Side-chain replacements in a nanobody against a phage-related protein

Our target is a phage-related protein: MYTVEFYETSAGESDVWDFLEELRLKSVTNKDARIQYNQMVFYIDLLSKNGTRMPDKITKNINEDIWELRPGNNRVFYFYYRDNTFVLLHHFRKKSMKTPSQEIERAKRERDDYKKRKDADKK

Our starting nanobody, numbered sequentially along the chain: EVQLVESGGGLVQPGGSLTLSCAASGFTIRGFSLAWYRQAPGKKRELVAYILNTGTQLYMKSVKGRFTISRDNAKNSVYLQMNSLRAEDTAVYYCAADNLDTGRDYWGQGTLVTVSS

Folding the sequences together gives this model.
């Protein structure tokens, strides 16, 4: 079993955590939000239980150590950090078959920021 | 009649611990995901922790490692163990339950936690 963490900027902003909260609140009155919420939670749960060894339609390695979780039309970039921990970086809505390079570059910056701050905390 | 009733709030010194409880009545929590929210005066309510109906626990970063959410389906209750409390944890804490299949969403009335010397 793996721990799932949510990346947070130095300003305290957490894209994936805030998206989950938004979907949860809207799901009471909005069916589309409820479907998205269900998919997000189900896929995060699968990642927590199975790690990366799942079909490409659920999760896929995109670039280097950056992985993509694929809940419906939403995408969540994540990476493995030590101690059985996956870190969810940010989400975006799929608009085409091609993953935008801007999203990959953002995920790399978020990963690097996470690692830098975790290393600083240990010192 | 559906109710969620929080308890266990109070005044505690920084570094201290509290356990919040939330008892459900009028429905069974089995099949529900359960959450704790908090709201400090003058601030937006924020999601603190989830526990999914599968048992998977998710936390906001500022409480991860200090807070533990748990559920006891037999007692129809959800808990938040809060350790290493800080002044910024001062808030009214709310229990919430949702059933993803039915869209049911239930909220408690809140319990006040004050972290102060």
């Amino acid at each position: 079993m793996y721990t799932v963490e949510f990346y947070e900027t130095s300003a305290g902003e957490s894209d994936v955590w805030d998206f989950l909260e938004e979907l949860r609140l809207k799901s009471v009155t909005n069916k589309d939000a409820r479907i998205q919420y269900n998919q997000m939670v189900f896929y995060i749960d699968l990642l927590s239980k199975n790690g990366t060894r799942m079909p490409d339609k659920i999760t896929k390695n995109i670039n280097e150590d950056i992985w993509e979780l694929r809940p419906g039309n939403n995408r969540v970039f994540y990476f493995y950090y030590r101690d059985n921990t996956f870190v969810l970086l940010h989400h975006f809505r799929k608009k085409s078959m091609k993953t935008p390079s801007q999203e990959i570059e953002r995920a790399k910056r978020e990963r690097d920021d996470y690692k830098k701050r975790k290393d600083a905390d240990k010192k | 009649e559906v109710q969620l009733v929080e308890s266990g709030g109070g005044l505690v010194q920084p570094g201290g611990s509290l356990t919040l409880s939330c008892a459900a009545s009028g429905f069974t929590i089995r099949g529900f995901s359960l959450a704790w929210y908090r709201q400090a005066p003058g601030k937006k309510r924020e999601l603190v922790a989830y526990i999914l109906n599968t048992g998977t626990q998710l936390y906001m970063k500022s409480v991860k490692g200090r807070f533990t959410i748990s559920r006891d389906n037999a007692k129809n209750s959800v808990y938040l163990q809060m350790n290493s409390l800080r002044a910024e944890d001062t808030a009214v804490y709310y229990c919430a339950a949702d059933n993803l299949d039915t869209g049911r969403d239930y909220w408690g009335q809140g319990t006040l936690v004050t972290v102060s010397s």

All structures here are models, and every effect on binding is a computed estimate that no experiment has checked.

Trial 1. We begin with Y50F, L52Y and G103R in the binder, and the variant ranks far lower than the starting design, our first incumbent. In that design's CDR2 loop, Y50 hydrogen-bonds to the backbone of target L20 and rests against target R24, while L52 sits on target V41 and D45. Binder G103 only grazes the surface. The variant has no reliable placement, so a missing hydroxyl and added bulk are both merely suspects.

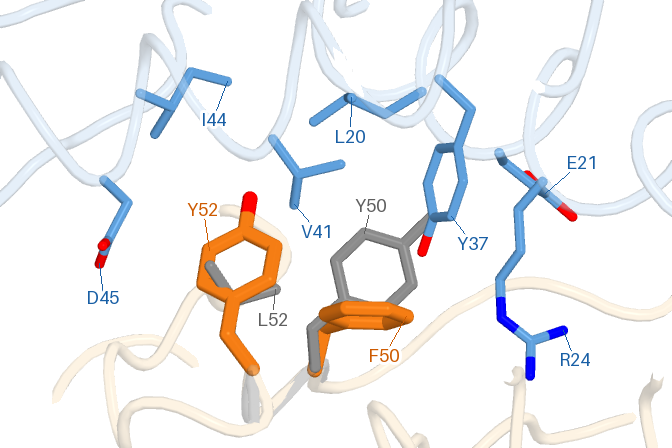
Y50F and L52Y, overlaid on the earlier pose, with old side chains in gray, new ones in orange and target residues, including L20, R24, V41 and D45, in blue. In every panel, a dashed line is a polar contact in that particular model; the discussion ignores those that don't recur across predictions.

Trial 2. Next come Y59M, D98Q and D105T, which together are predicted to weaken binding sharply. Binder Y59 hardly reaches the target, but D98 and D105, in CDR3, both form salt bridges with target R24. Neutral replacements leave that arginine without its negative partners, which may be why the model cannot settle on a complex.

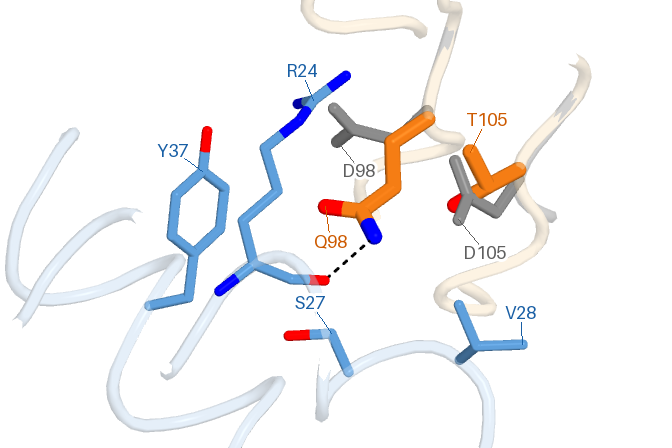
D98Q and D105T beside target R24, S27, V28 and Y37.

Trial 3. With S33F, L100S and D101Q, the design outperforms the incumbent in silico. Binder S33, in CDR1, has no stable contact, whereas the phenylalanine ring reaches target Y37 and V41. Binder S100 retains the leucine's contact with target Y37 and its backbone hydrogen bond to target N38, and adds a side-chain hydrogen bond to that asparagine. Binder Q101 only brushes target R34 and N38, and elsewhere binder K61 is no longer close to the like charge of target K118. The new packing and hydrogen bond are plausible contributors, though we cannot divide the credit. All three replacements go forward in the new incumbent.

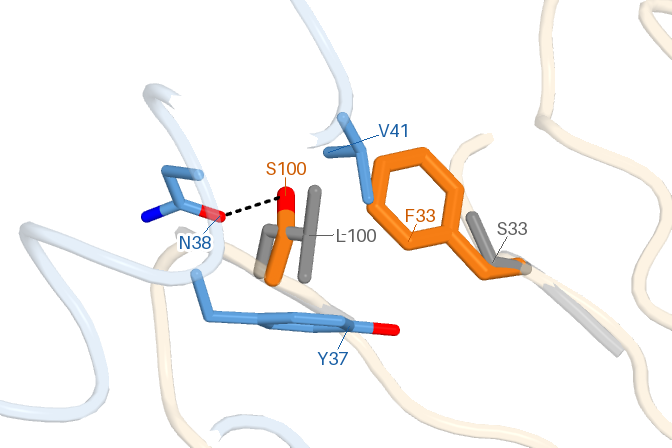
L100S and S33F with target Y37, N38 and V41.

Trial 4. Now take T56A alone. The calculation strongly disfavors it. Binder T56 hydrogen-bonds to both D45 and K49 of the target, a role suited to a hydroxyl, which can donate and accept. Alanine's side chain can do neither, and no dependable pose emerges. We can infer that this small polar group helps anchor CDR2.

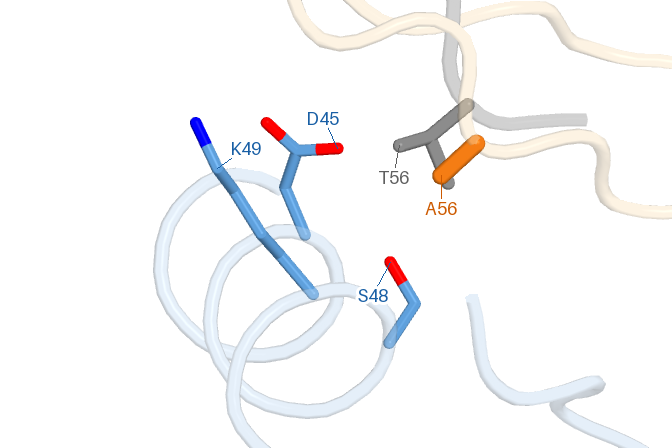
T56A next to target D45, S48 and K49.

Trial 5. Combining N53V, S100T and D105G gives a much lower-ranking design. Binder position 53 has no lasting contact before or after, and T100 reproduces the contacts of serine. Glycine at 105, however, gives up the salt bridge to target R24 and the packing against target V28, and binder Y50 also comes away from that arginine. The contacts point toward position 105, although this trial does not isolate it.

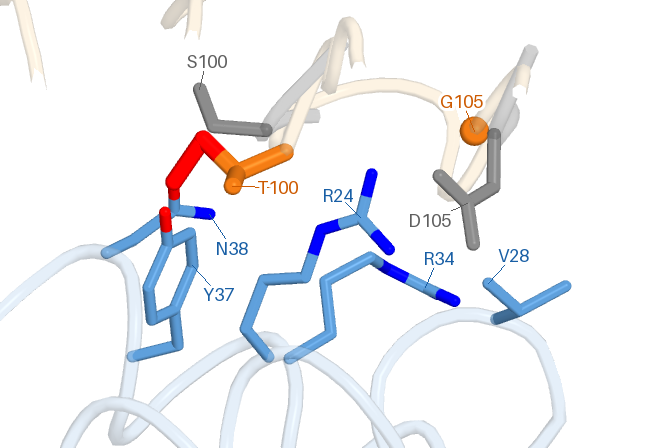
S100T and D105G with target R24, V28, R34, Y37 and N38.

Trial 6. Here the replacements are L52Y, T56N and S100Y, and the variant underperforms in silico by a wide margin. Each puts a larger side chain where the incumbent already meets the target, at its V41 and D45, its D45 and K49, and its Y37 and N38, respectively. Crowding is a reasonable guess, but the modeled complex is too uncertain to show it.

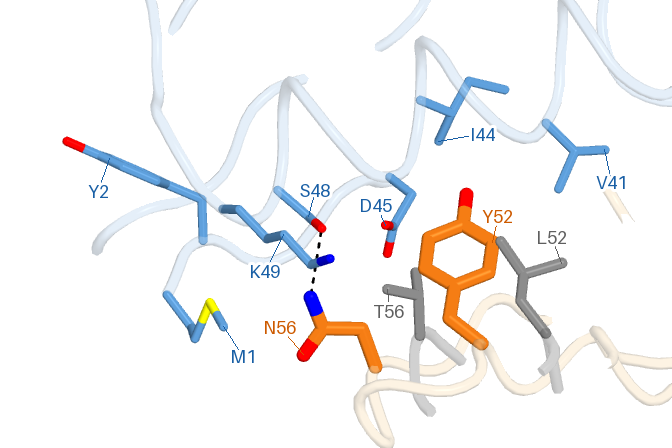
L52Y and T56N near target V41, I44, D45, S48 and K49.

Trial 7. F33T, Y59R and D105Y are predicted to weaken binding substantially. Threonine at 33 only skims target Y37, where phenylalanine lies against both that ring and target V41. Binder position 59 stays peripheral. Tyrosine at 105 still touches target V28 and hydrogen-bonds to target R24, but offers no charge. Binder D98 also loses its hold on target Y37. A new backbone hydrogen bond from binder S100 to target R34 apparently does not make up for these losses.

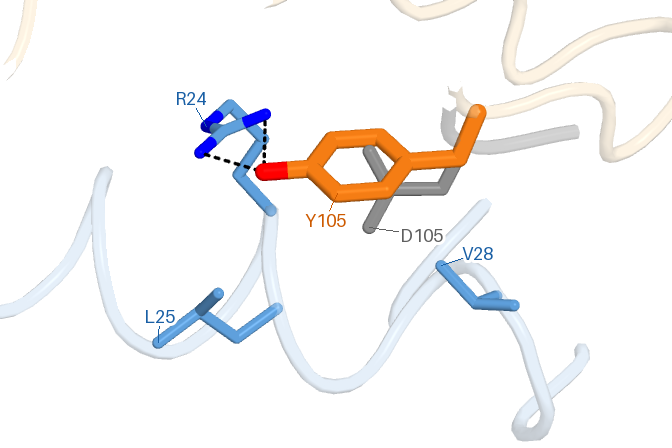
D105Y alongside target R24, L25 and V28.

Trial 8. We turn to T54S, S100R and Q101D, a set the calculation heavily disfavors. Serine at 54 keeps the hydrogen bond to target D45 but not threonine's packing, and binder T56 loses its bond to target K49. Arginine at 100 keeps the backbone bond to target N38 and leans on that residue, but lacks serine's side-chain bond and its contact with target Y37. Binder position 101 remains marginal. Either loop could account for the drop.

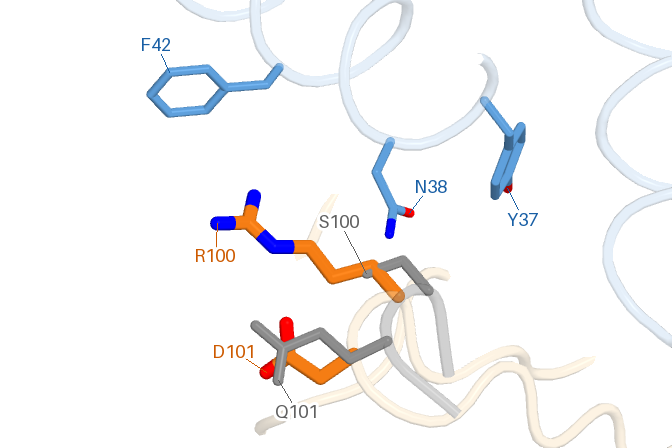
S100R and Q101D with target Y37, N38 and F42.

Trial 9. On its own, T54S ranks lower than the incumbent. Again the hydrogen bond to target D45 survives, while the packing there disappears, along with the bond from binder T56 to target K49. Serine lacks only threonine's methyl group, so that methyl seems to supply contact and help position its neighbor. The penalty is milder than in trial 8, suggesting that the CDR3 replacements there carry a cost too.

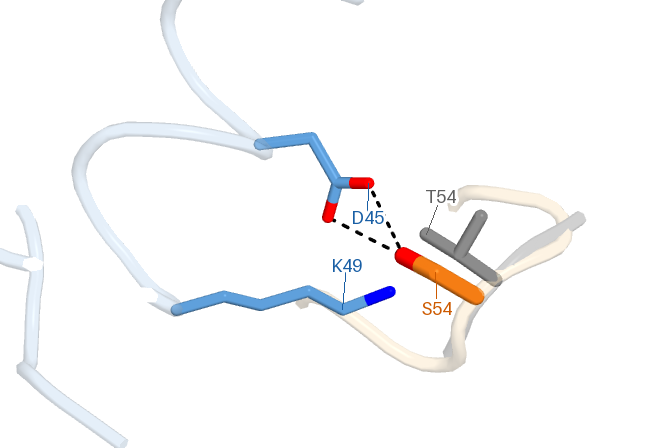
T54S beside target D45 and K49.

Trial 10. What about D105G by itself? It greatly underperforms the incumbent in silico. Glycine removes the side chain that pairs with target R24 and lies against target V28, and it may also loosen the loop. This time the binder cannot be placed with confidence. The replacement is enough to produce a large loss, even with binder D98 still available to the arginine.

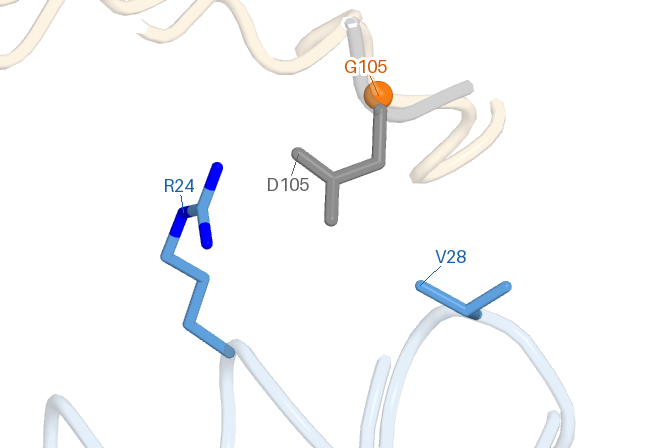
D105G with target R24 and V28.

Trial 11. The replacement R30S, in CDR1, is predicted to strengthen binding. Neither arginine nor serine makes a persistent contact with the target, so the contacts do not explain the gain. The variant becomes the incumbent, carrying S30 along with F33, S100 and Q101.

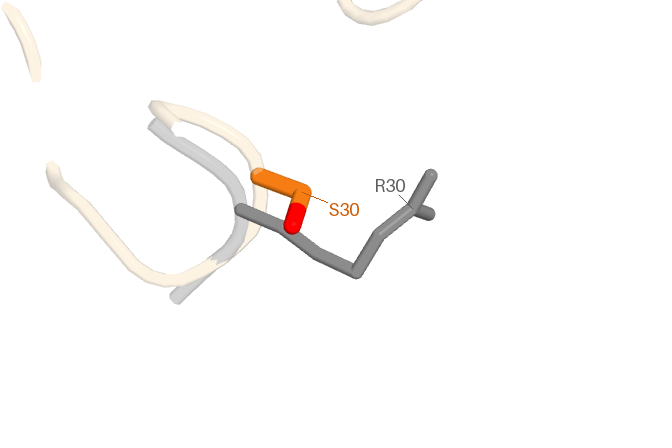
R30S, with no target residue near enough to be drawn.

Trial 12. Adding F33M, L52Y and T56N yields a design that ranks far lower than this incumbent. A flexible chain replaces the ring that meets target Y37 and V41, and the CDR2 residues facing target D45 change as in trial 6. Once more there is no trustworthy pose. That casts suspicion on the shared pair, without separating them or telling us whether methionine would serve at 33.

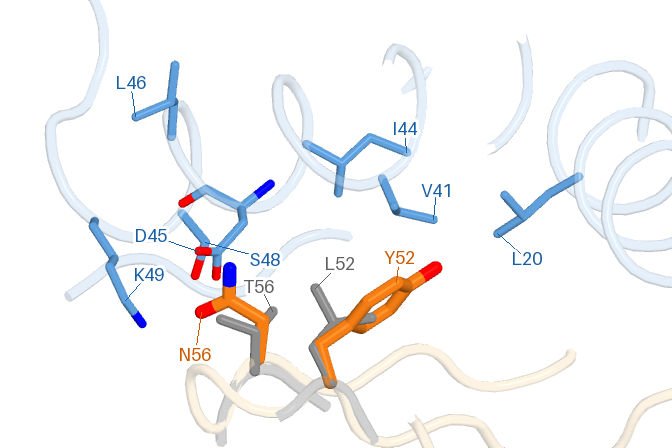
L52Y and T56N, overlaid on the earlier pose, near target V41, I44, D45 and K49.

Trial 13. The calculation strongly disfavors T54S, T56A and S100T together. The binder shifts on the target. Its A56 lacks the threonine's hydrogen bonds, while its S54 now bonds to target D45 and S48, and its T100 keeps the backbone bond to target N38 but not the side-chain one. Binder F33 trades target Y37 for F42. In the framework, the binder's own Y37 leaves target E21, and binder L47 loses its backbone bond to target W17. New local contacts seem to come at the expense of the wider interface.

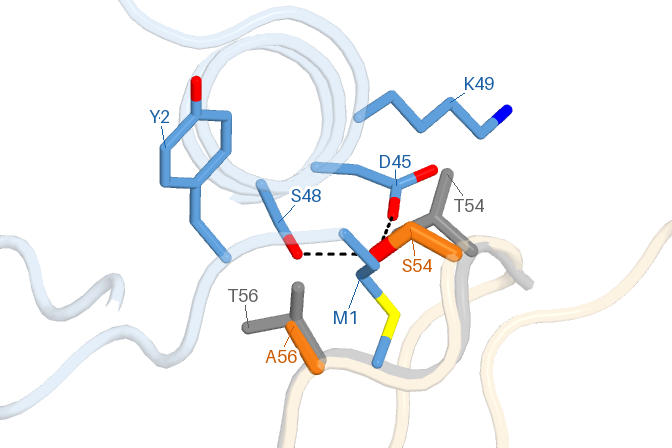
T54S and T56A, with the old binder overlaid on the new pose, near target M1, D45, S48 and K49.

Trial 14. Pair T54S and T56A with D105G instead, and binding is predicted to weaken greatly. Binder S54 again finds target D45 and S48, but A56 makes only glancing contact and G105 makes none that lasts. Binder F33 leaves target Y37 for F42 and D45, and binder Y37 loses its contacts with target E21 and R24. The result fits the large penalties of T56A and D105G individually.

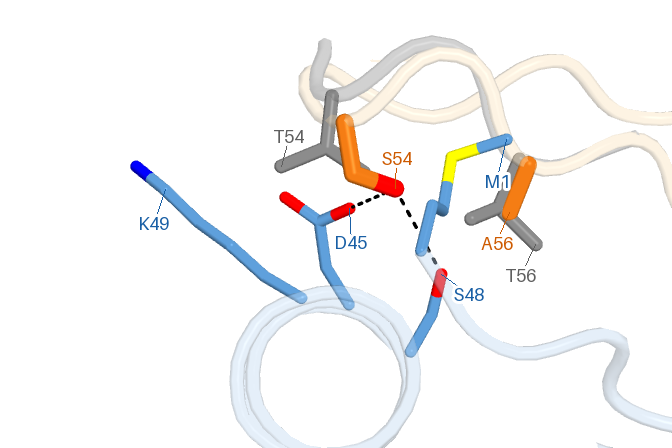
T54S and T56A beside target M1, D45, S48 and K49, with the old binder superimposed on the new pose.

Trial 15. A variant with T54D, T56Q and D105Q underperforms severely in silico. The model offers no convincing pose, so we reason from chemistry. Aspartate at 54 brings a negative charge to where a hydroxyl bonds with the negative D45 of the target. Glutamine at 56 may be too long to bridge target D45 and K49, and at 105 it cannot form a salt bridge with target R24.

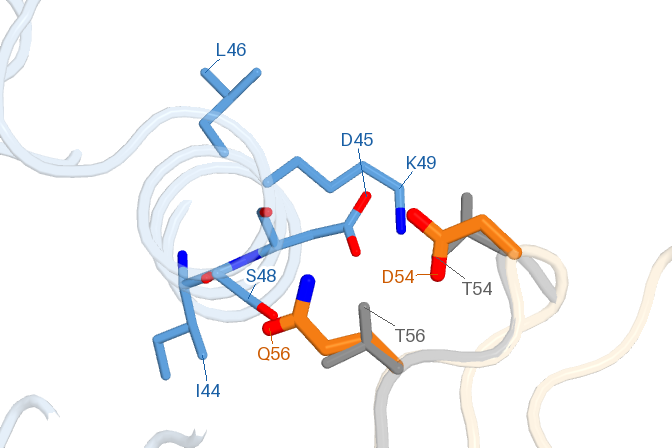
T56Q and T54D, overlaid on the earlier pose, with target I44, D45, S48 and K49.

Trial 16. With T56A, S100P and Q101L, the design ranks much lower, and its placement is unresolved. Alanine again removes the hydroxyl that serves target D45 and K49. Proline has neither a hydroxyl nor a backbone NH, which could disrupt the bonding to target N38, while leucine replaces a residue at the fringe of the interface. Since T56A is costly alone, we learn little about the other two.

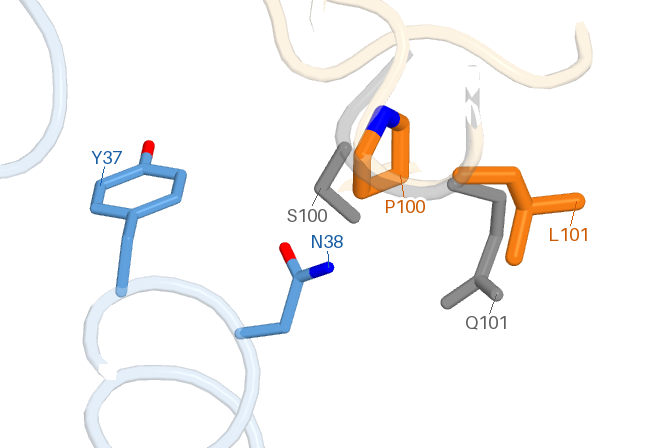
S100P and Q101L next to target Y37 and N38.

The best design overall is the incumbent from trial 11. It carries R30S, S33F, L100S and D101Q, ranks far higher than the start, and has a confidently predicted interface.

Here is its sequence: EVQLVESGGGLVQPGGSLTLSCAASGFTISGFFLAWYRQAPGKKRELVAYILNTGTQLYMKSVKGRFTISRDNAKNSVYLQMNSLRAEDTAVYYCAADNSQTGRDYWGQGTLVTVSS

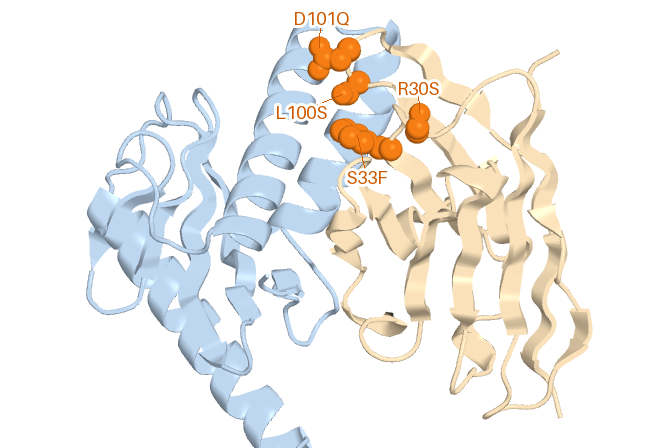
The final complex, with the target in pale blue, the binder in pale orange and side chains that differ from the start as orange spheres.

So what does this target want from a binder? The predictions favor negative charge around target R24, supplied by binder D98 and D105, with the direct evidence at 105. Facing target D45 and K49, they favor threonine at both 54 and 56, where even serine at 54 falls short. As a combination, they favor an aromatic ring at binder 33 against target Y37 and V41, a small hydroxyl side chain at 100 for target N38, and glutamine at 101. They also prefer serine to arginine at 30, for reasons the contacts leave open.

Around these positions, the modeled interface rests on binder Y50 against target R24 and Y37, binder L52 against target V41, and binder L58 against the hydrophobic V4, F6, W17 and I44 of the target. Framework residues Y37, L47, M60 and W107 cover the target helix bearing W17, E21 and L25, although no trial varies them or binder L58.

The predictions argue against neutralizing the aspartates or trimming the threonines. Tyrosine at 52 and larger residues at 100 also appear in disfavored designs, though always with other replacements. And they give no reward for extra CDR2 contacts when these come with the framework losing contacts of its own.